Design review of a minibinder against a Hyphomicrobiales recombinase domain-containing protein

A phenylalanine sits at the middle of the site, where the nonpolar face of a target helix meets a loop bearing more aromatic side chains. The target is a recombinase domain-containing protein from Hyphomicrobiales, possibly a single domain of it, and the binder is a helical miniprotein of 67 residues. All structures and changes in binding described here are computed from modelled interfaces rather than measured.

Target sequence: MAWASIDGMSAGNKASRDLDRALLAVFLEAAGALIDQLVGAGITDPADIARRLNRRGFPCFGRPRWNAVAVSTVLRRRERLREAA

Starting binder: SLSEEERERLVESVVRIVAAAGGDEERIVRALRRQSPETLEAMVERAERIGMDPERLEALIEEARSQ

The two are predicted to dock like this:
Amino acid sequence: MAWASIDGMSAGNKASRDLDRALLAVFLEAAGALIDQLVGAGITDPADIARRLNRRGFPCFGRPRWNAVAVSTVLRRRERLREAA
Amino acid sequence: SLSEEERERLVESVVRIVAAAGGDEERIVRALRRQSPETLEAMVERAERIGMDPERLEALIEEARSQ
Repeated sequence: MAWASIDGMSAGNKASRDLDRALLAVFLEAAGALIDQLVGAGITDPADIARRLNRRGFPCFGRPRWNAVAVSTVLRRRERLREAA
Repeated sequence: SLSEEERERLVESVVRIVAAAGGDEERIVRALRRQSPETLEAMVERAERIGMDPERLEALIEEARSQ
């Protein structure tokens, strides 16, 4: 088990946790919309999608570059947010 | 939990991707509507602090608040 002070840290700064969750939620919807546009245009391979997003200069969530895993993760996490709502 | 530096990278990511998003923003607006006013203000303030232009983000926030 991770030490209890880390669990307290995750609970201790509500404002920061709320901000981080909001940033993720907004990012997932915006990124998903861009990915959906590419899919609608026939670009369905996650690696190809990642290359297109990188060519346009869009940073990934907290990282400078997209990869296939990040594309797939966005689509998966956005689906989970939709289901939880 | 995230460091402040990591959080600033997330803010940059959101501002840039939201500015690039076209078409139907209704899902983005719904995500913003679920957030407290304090959280939305913090999001905009963080964007401004790192030198980003939050104009598109602010427009969507206004749409979320318009009810």

That phenylalanine is target F27, flanked by L23, V26 and A30, and the loop carries F58, P59 and F61. The binder lays helix 1 along this surface, with helix 2 against target V26, E29 and A30 and helix 3 over target L19. Each mutant is made from and compared with the reference, meaning the best design so far.

The first mutant combines R to Y at position 9, L to Y at position 10 and T to Y at position 39, and is predicted to destabilize the complex strongly. In binder helix 1, Y10 keeps target F61 but loses L23, while Y9 still meets target G62. Binder Y39 adds a hydrogen bond to target D18. A poor fit of the polar ring at position 10 is plausible, but the substitutions cannot be separated.

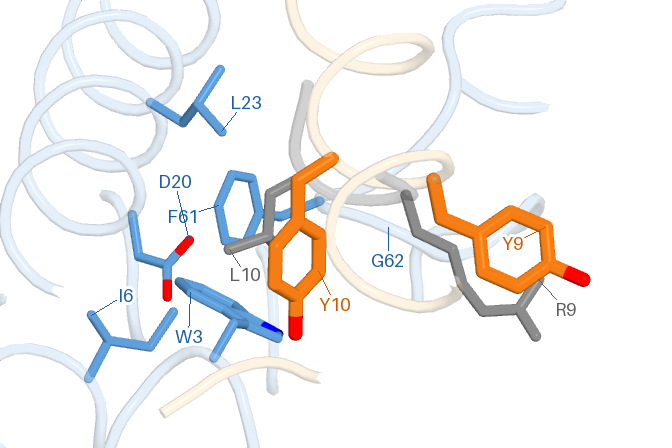
L to Y at position 10 and R to Y at position 9, with old side chains gray, new ones orange and target residues, including L23, F61 and G62, blue. In every panel, a dashed line is a polar contact in that particular model; the text goes by what most predictions agree on, which may be fewer bonds.

R to P at position 46 is also predicted to destabilize the complex greatly. The arginine rests against target L19 from binder helix 3, whereas the mutant cannot be placed reliably on the target. Proline lacks the backbone hydrogen that a helix needs, so the damage may extend to the fold.

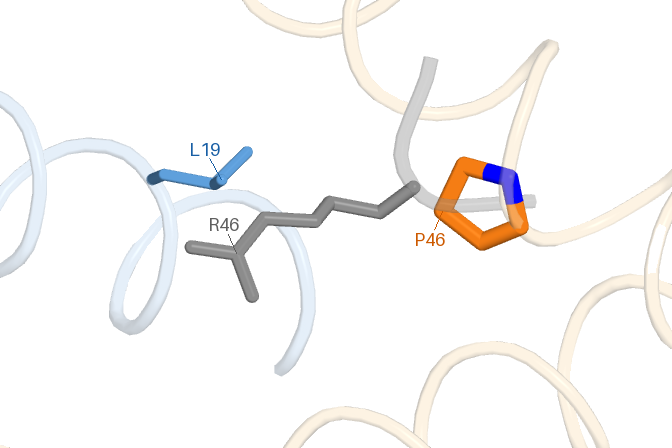
R to P at position 46, beside target L19.

With I to E at position 17, predicted stability is about unchanged. The isoleucine in helix 1 touches target F27, A30, A31 and L34; glutamate keeps F27 and L34 and exchanges the alanines for F58. Its methylene groups may supply enough packing to offset bringing a charge to a nonpolar patch. The substitution is not kept.

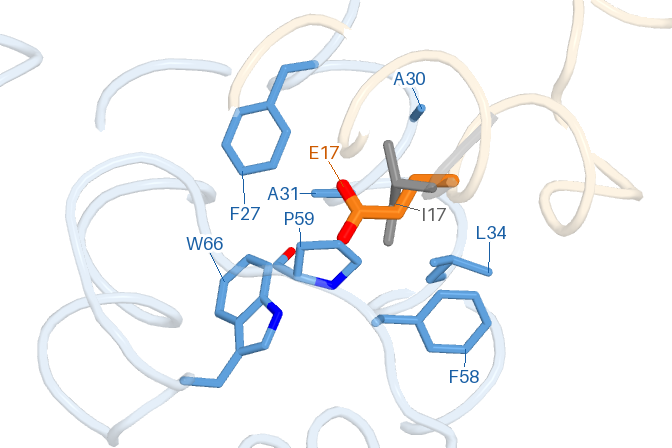
I to E at position 17, among target F27, A30, A31, L34 and F58.

A large predicted destabilization follows V to A at position 14. Valine reaches from helix 1 to target L23, V26 and F27, while alanine only grazes L23 and F27. Trimming the side chain probably leaves a gap in the hydrophobic center of the interface.

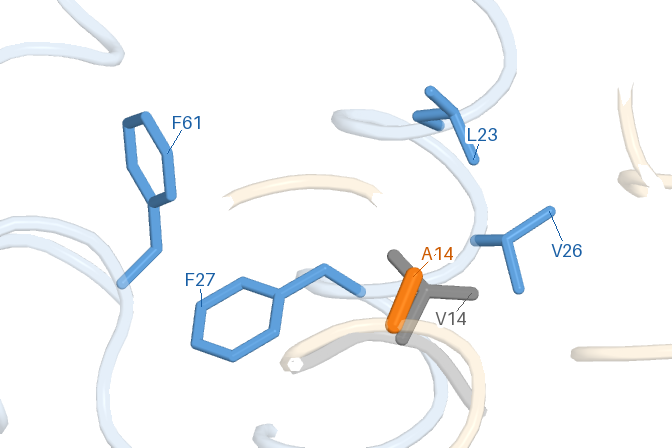
V to A at position 14, facing target L23, V26 and F27.

D to G at position 24 is predicted to stabilize the complex, and this mutant becomes the reference. The aspartate, in the loop after binder helix 1, has no lasting contact with the target, and glycine merely brushes target A33. Contacts do not explain the gain. Glycine may ease the turn, or removing a negative charge may help.

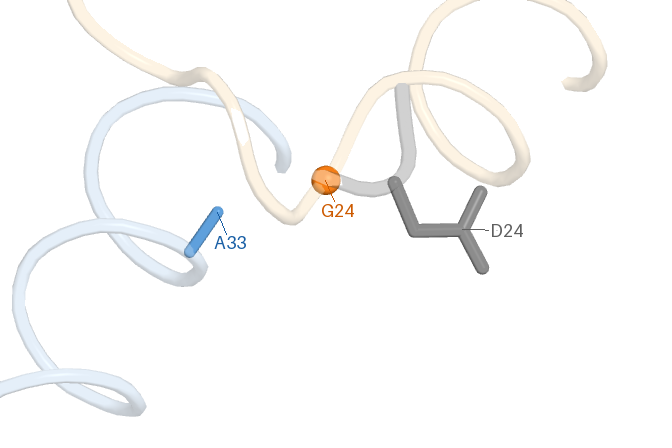
D to G at position 24, near target A33.

Together, R to Q at position 27, A to H at position 31 and M to W at position 43 are predicted to destabilize the complex severely. In helix 2, Q27 retains target E29 and R82, and H31 presses on target A25, E29 and L81. In helix 3, tryptophan meets the same target residues as methionine. Binder I28, L32 and R46 all lose contacts, which suggests that added bulk displaces neighbors, though no single substitution can be blamed.

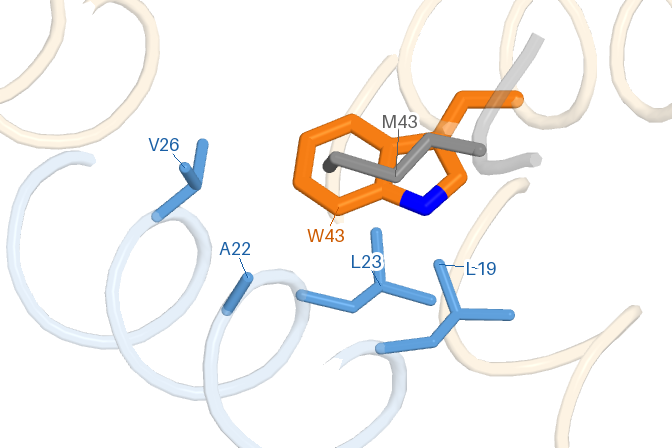
M to W at position 43, against target L19, A22, L23 and V26.

The next mutant carries R to M at position 7, L to F at position 10 and R to Q at position 46, and the prediction is a much less stable complex. In the reference, binder R7 forms a salt bridge with target D20, L10 nestles against target L23, F27 and F61, and R46 covers target L19. The mutant has no dependable bound structure, so a lost charge pair and crowding at position 10 are only possible causes.

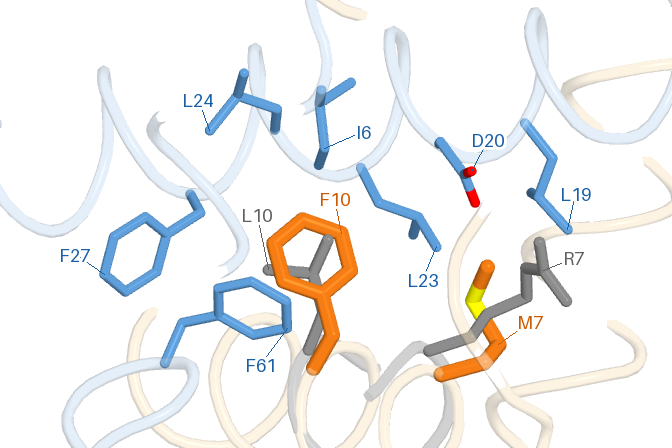
L to F at position 10 and R to M at position 7, with target D20, L23, F27 and F61.

Combining S to I at position 13, I to L at position 17 and A to E at position 20 is predicted to stabilize the complex. All three enter the reference alongside G24. Binder I13 keeps the serine's contacts with target F27 and P59 and adds F61. Binder L17 trades target L34 for P59, and E20 lies against target F58 as alanine did. Helix 1 plausibly now covers the aromatic loop better, although this mutant alone cannot apportion the credit.

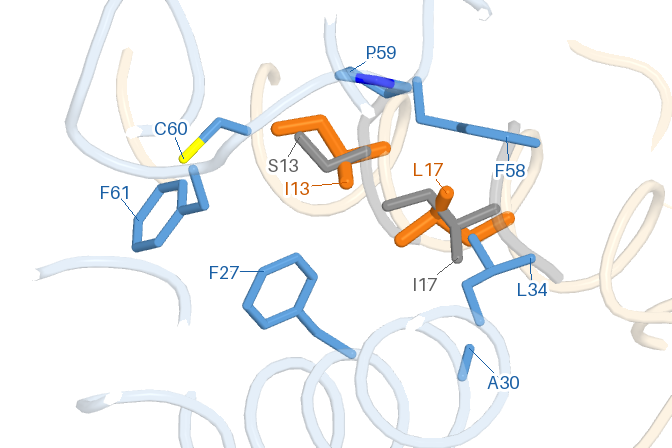
I to L at position 17 and S to I at position 13, with target F27, F58, P59 and F61.

E to D at position 41 is predicted to stabilize the complex further and is carried forward. This helix 3 residue keeps its charge and shortens by a methylene group. Neither version holds a contact with the target, so the interface offers no explanation.

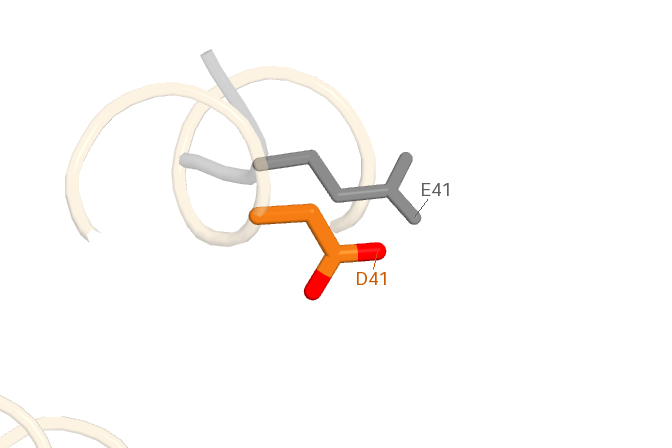
E to D at position 41, with no target residue close enough to be drawn.

A to I at position 31 makes little difference to predicted stability and is not adopted. Alanine skims target A25 and E29, while isoleucine settles against both and against V26. Meanwhile binder L32 loses target V26, I28 shifts from target E29 to V26, and R46 loses target L19. Packing seems to be redistributed without a net gain.

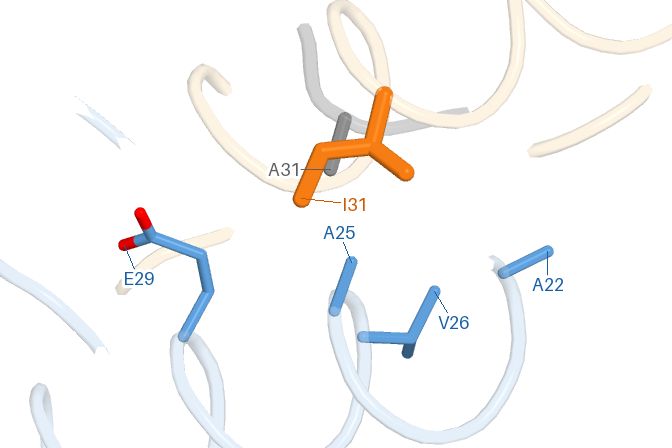
A to I at position 31, beside target A25, V26 and E29.

R to P at position 9 is predicted to destabilize the complex. Arginine makes only glancing contact with target P59, C60 and F61, and proline makes none that persists. Binder L2, L17 and A42 also lose contacts, consistent with proline distorting helix 1 and altering how the binder sits.

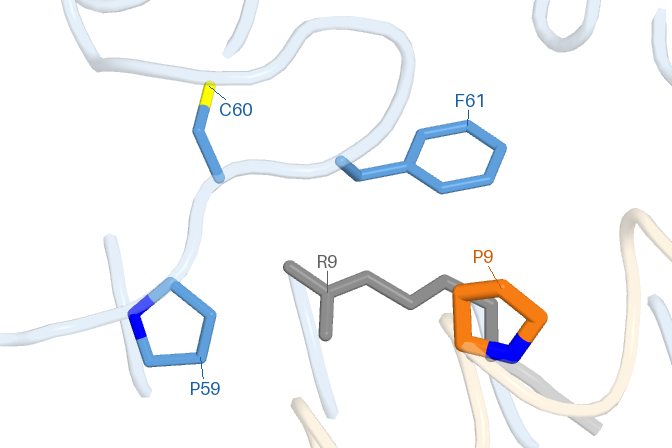
R to P at position 9, near target P59, C60 and F61.

For S to Q at position 1, L to N at position 2 and L to W at position 17, the prediction is strong destabilization. Binder L2 lies against target I6, D20 and F61, with a backbone hydrogen bond to D20; in the mutant, both N-terminal residues disengage. Binder W17 adds target L34 and W66 and a hydrogen bond to the backbone of P59, but binder L10 loses target F27. The released terminus, the bulky ring or both could be responsible.

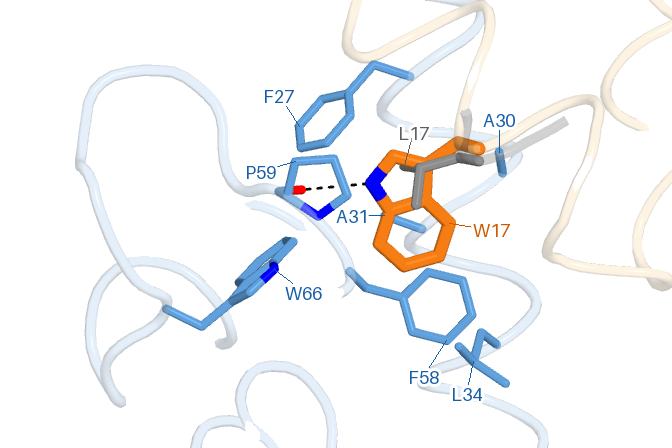
L to W at position 17, among target F27, L34, F58, P59 and W66.

On its own, I to S at position 28 is predicted to destabilize the complex sharply. Isoleucine extends from helix 2 onto target E29 and A30, which serine hardly reaches. The small polar group probably leaves this part of the target helix poorly covered and may also loosen the binder's core.

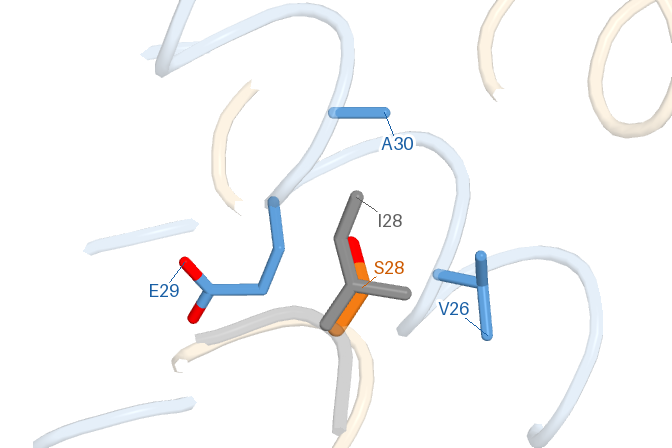
I to S at position 28, facing target V26, E29 and A30.

L to I at position 17, which restores the starting residue, is predicted to destabilize the complex. Isoleucine keeps target F27, A30, F58 and P59 but loses A31, and binder A21 and A42 lose contacts too. Because the side chains are isomers, shape or leucine's greater helix propensity is the likely reason. This supports a contribution from L17 to the earlier combined gain.

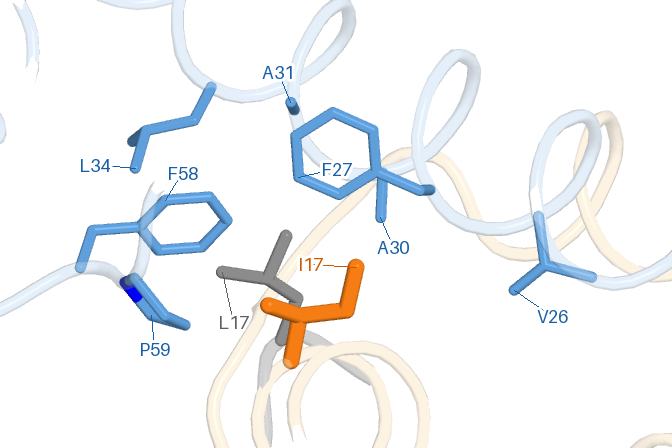
L to I at position 17, with target F27, A30, A31, F58 and P59.

A mutant with V to F at position 14, I to T at position 28 and A to N at position 31 is predicted to destabilize the complex greatly. Its position on the target is uncertain, so new contacts cannot be read. Phenylalanine may overfill the valine's space at target L23, V26 and F27, and threonine may share serine's shortcomings at position 28, but neither effect is isolated.

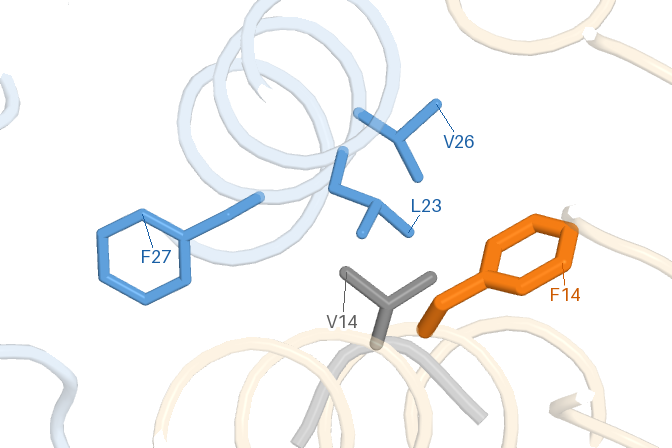
V to F at position 14, with target L23, V26 and F27.

Predicted stability holds roughly level with R to L at position 16, and the reference stays. Leucine gives up the arginine's hydrogen bond to the backbone of target G57 but remains against P59. That bond may be worth little, or new contacts elsewhere, such as binder M43 with target V26, may compensate.

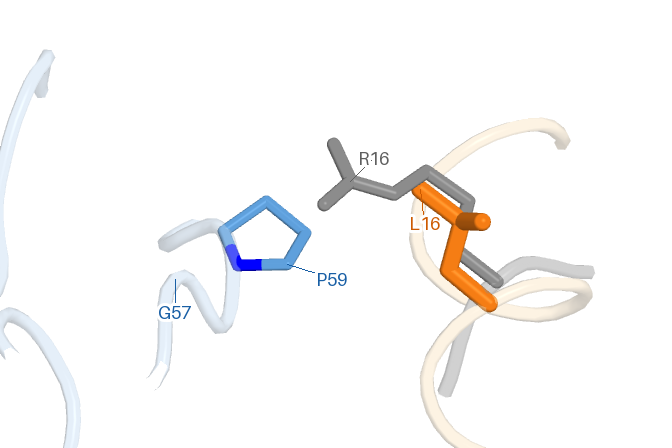
R to L at position 16, beside target G57 and P59.

A to L at position 21 is predicted neither to stabilize nor to destabilize the complex appreciably. From the loop after helix 1, alanine touches target L34, and leucine adds A33. Extra nonpolar contact at this edge appears to bring little, and alanine is retained.

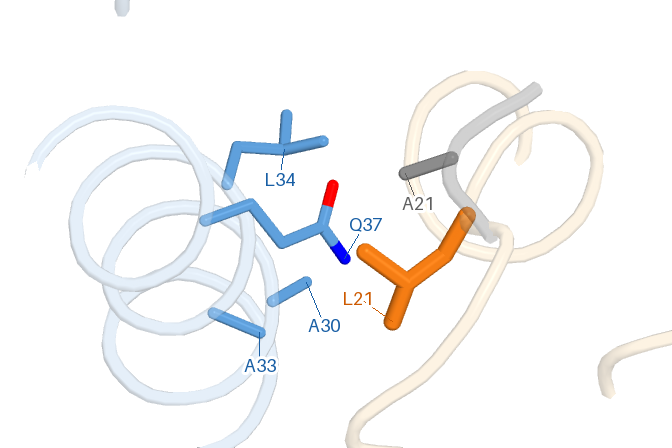
A to L at position 21, near target A33 and L34.

A to D at position 21 likewise leaves predicted stability about the same and is not kept. Aspartate loses the contact with target L34, while binder E20 gains one with target F58. Since small, large and charged residues fare alike, this side chain probably contributes little.

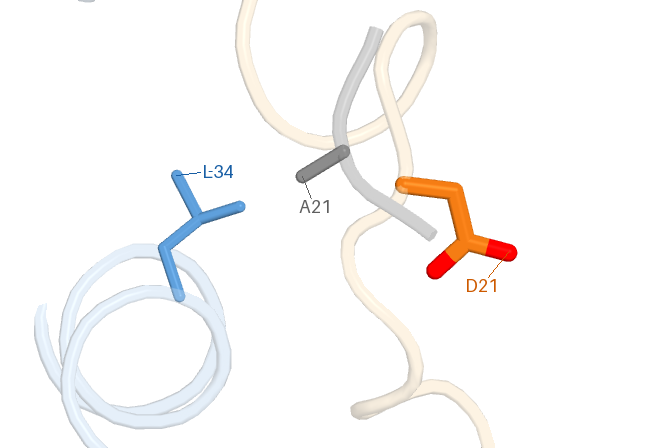
A to D at position 21, near target L34.

The best design carries S to I at position 13, I to L at position 17, A to E at position 20, D to G at position 24 and E to D at position 41. Its interface is modelled with confidence, and the complex is predicted to be far more stable than the starting one.

Final binder: SLSEEERERLVEIVVRLVAEAGGGEERIVRALRRQSPETLDAMVERAERIGMDPERLEALIEEARSQ

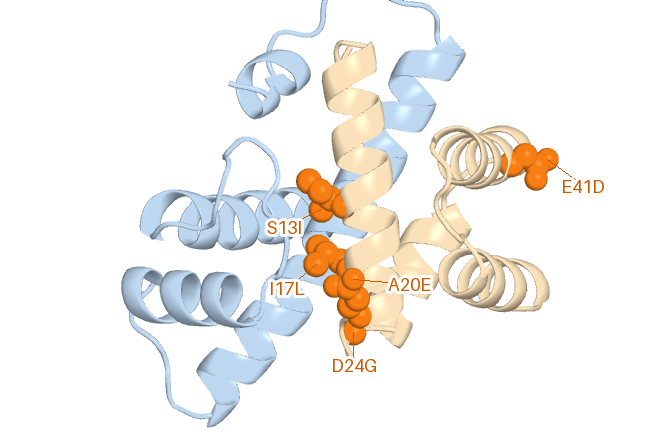
The whole final complex, with the target pale blue, the binder pale orange and side chains that differ from the start as orange spheres.

The predictions favor a binder that covers target L23, V26, F27, A30 and the aromatic loop with medium-sized aliphatic side chains. The clearest evidence is for binder V14 and I28, where smaller replacements are very costly. Leucine is preferred to isoleucine at position 17, although glutamate matches isoleucine in the starting design. Binder L2, L10, I13 and M43 extend the nonpolar surface and R7 pairs with target D20, but these positions change only in combinations, so their individual worth is less certain.

Outside that surface, the predictions favor G24 and D41 in the binder and tolerate the single substitutions tried at positions 16, 21 and 31. They disfavor proline within helices, shrinking the central hydrophobic side chains, and every tested combination that introduces large aromatic residues, even when those rings gain contacts.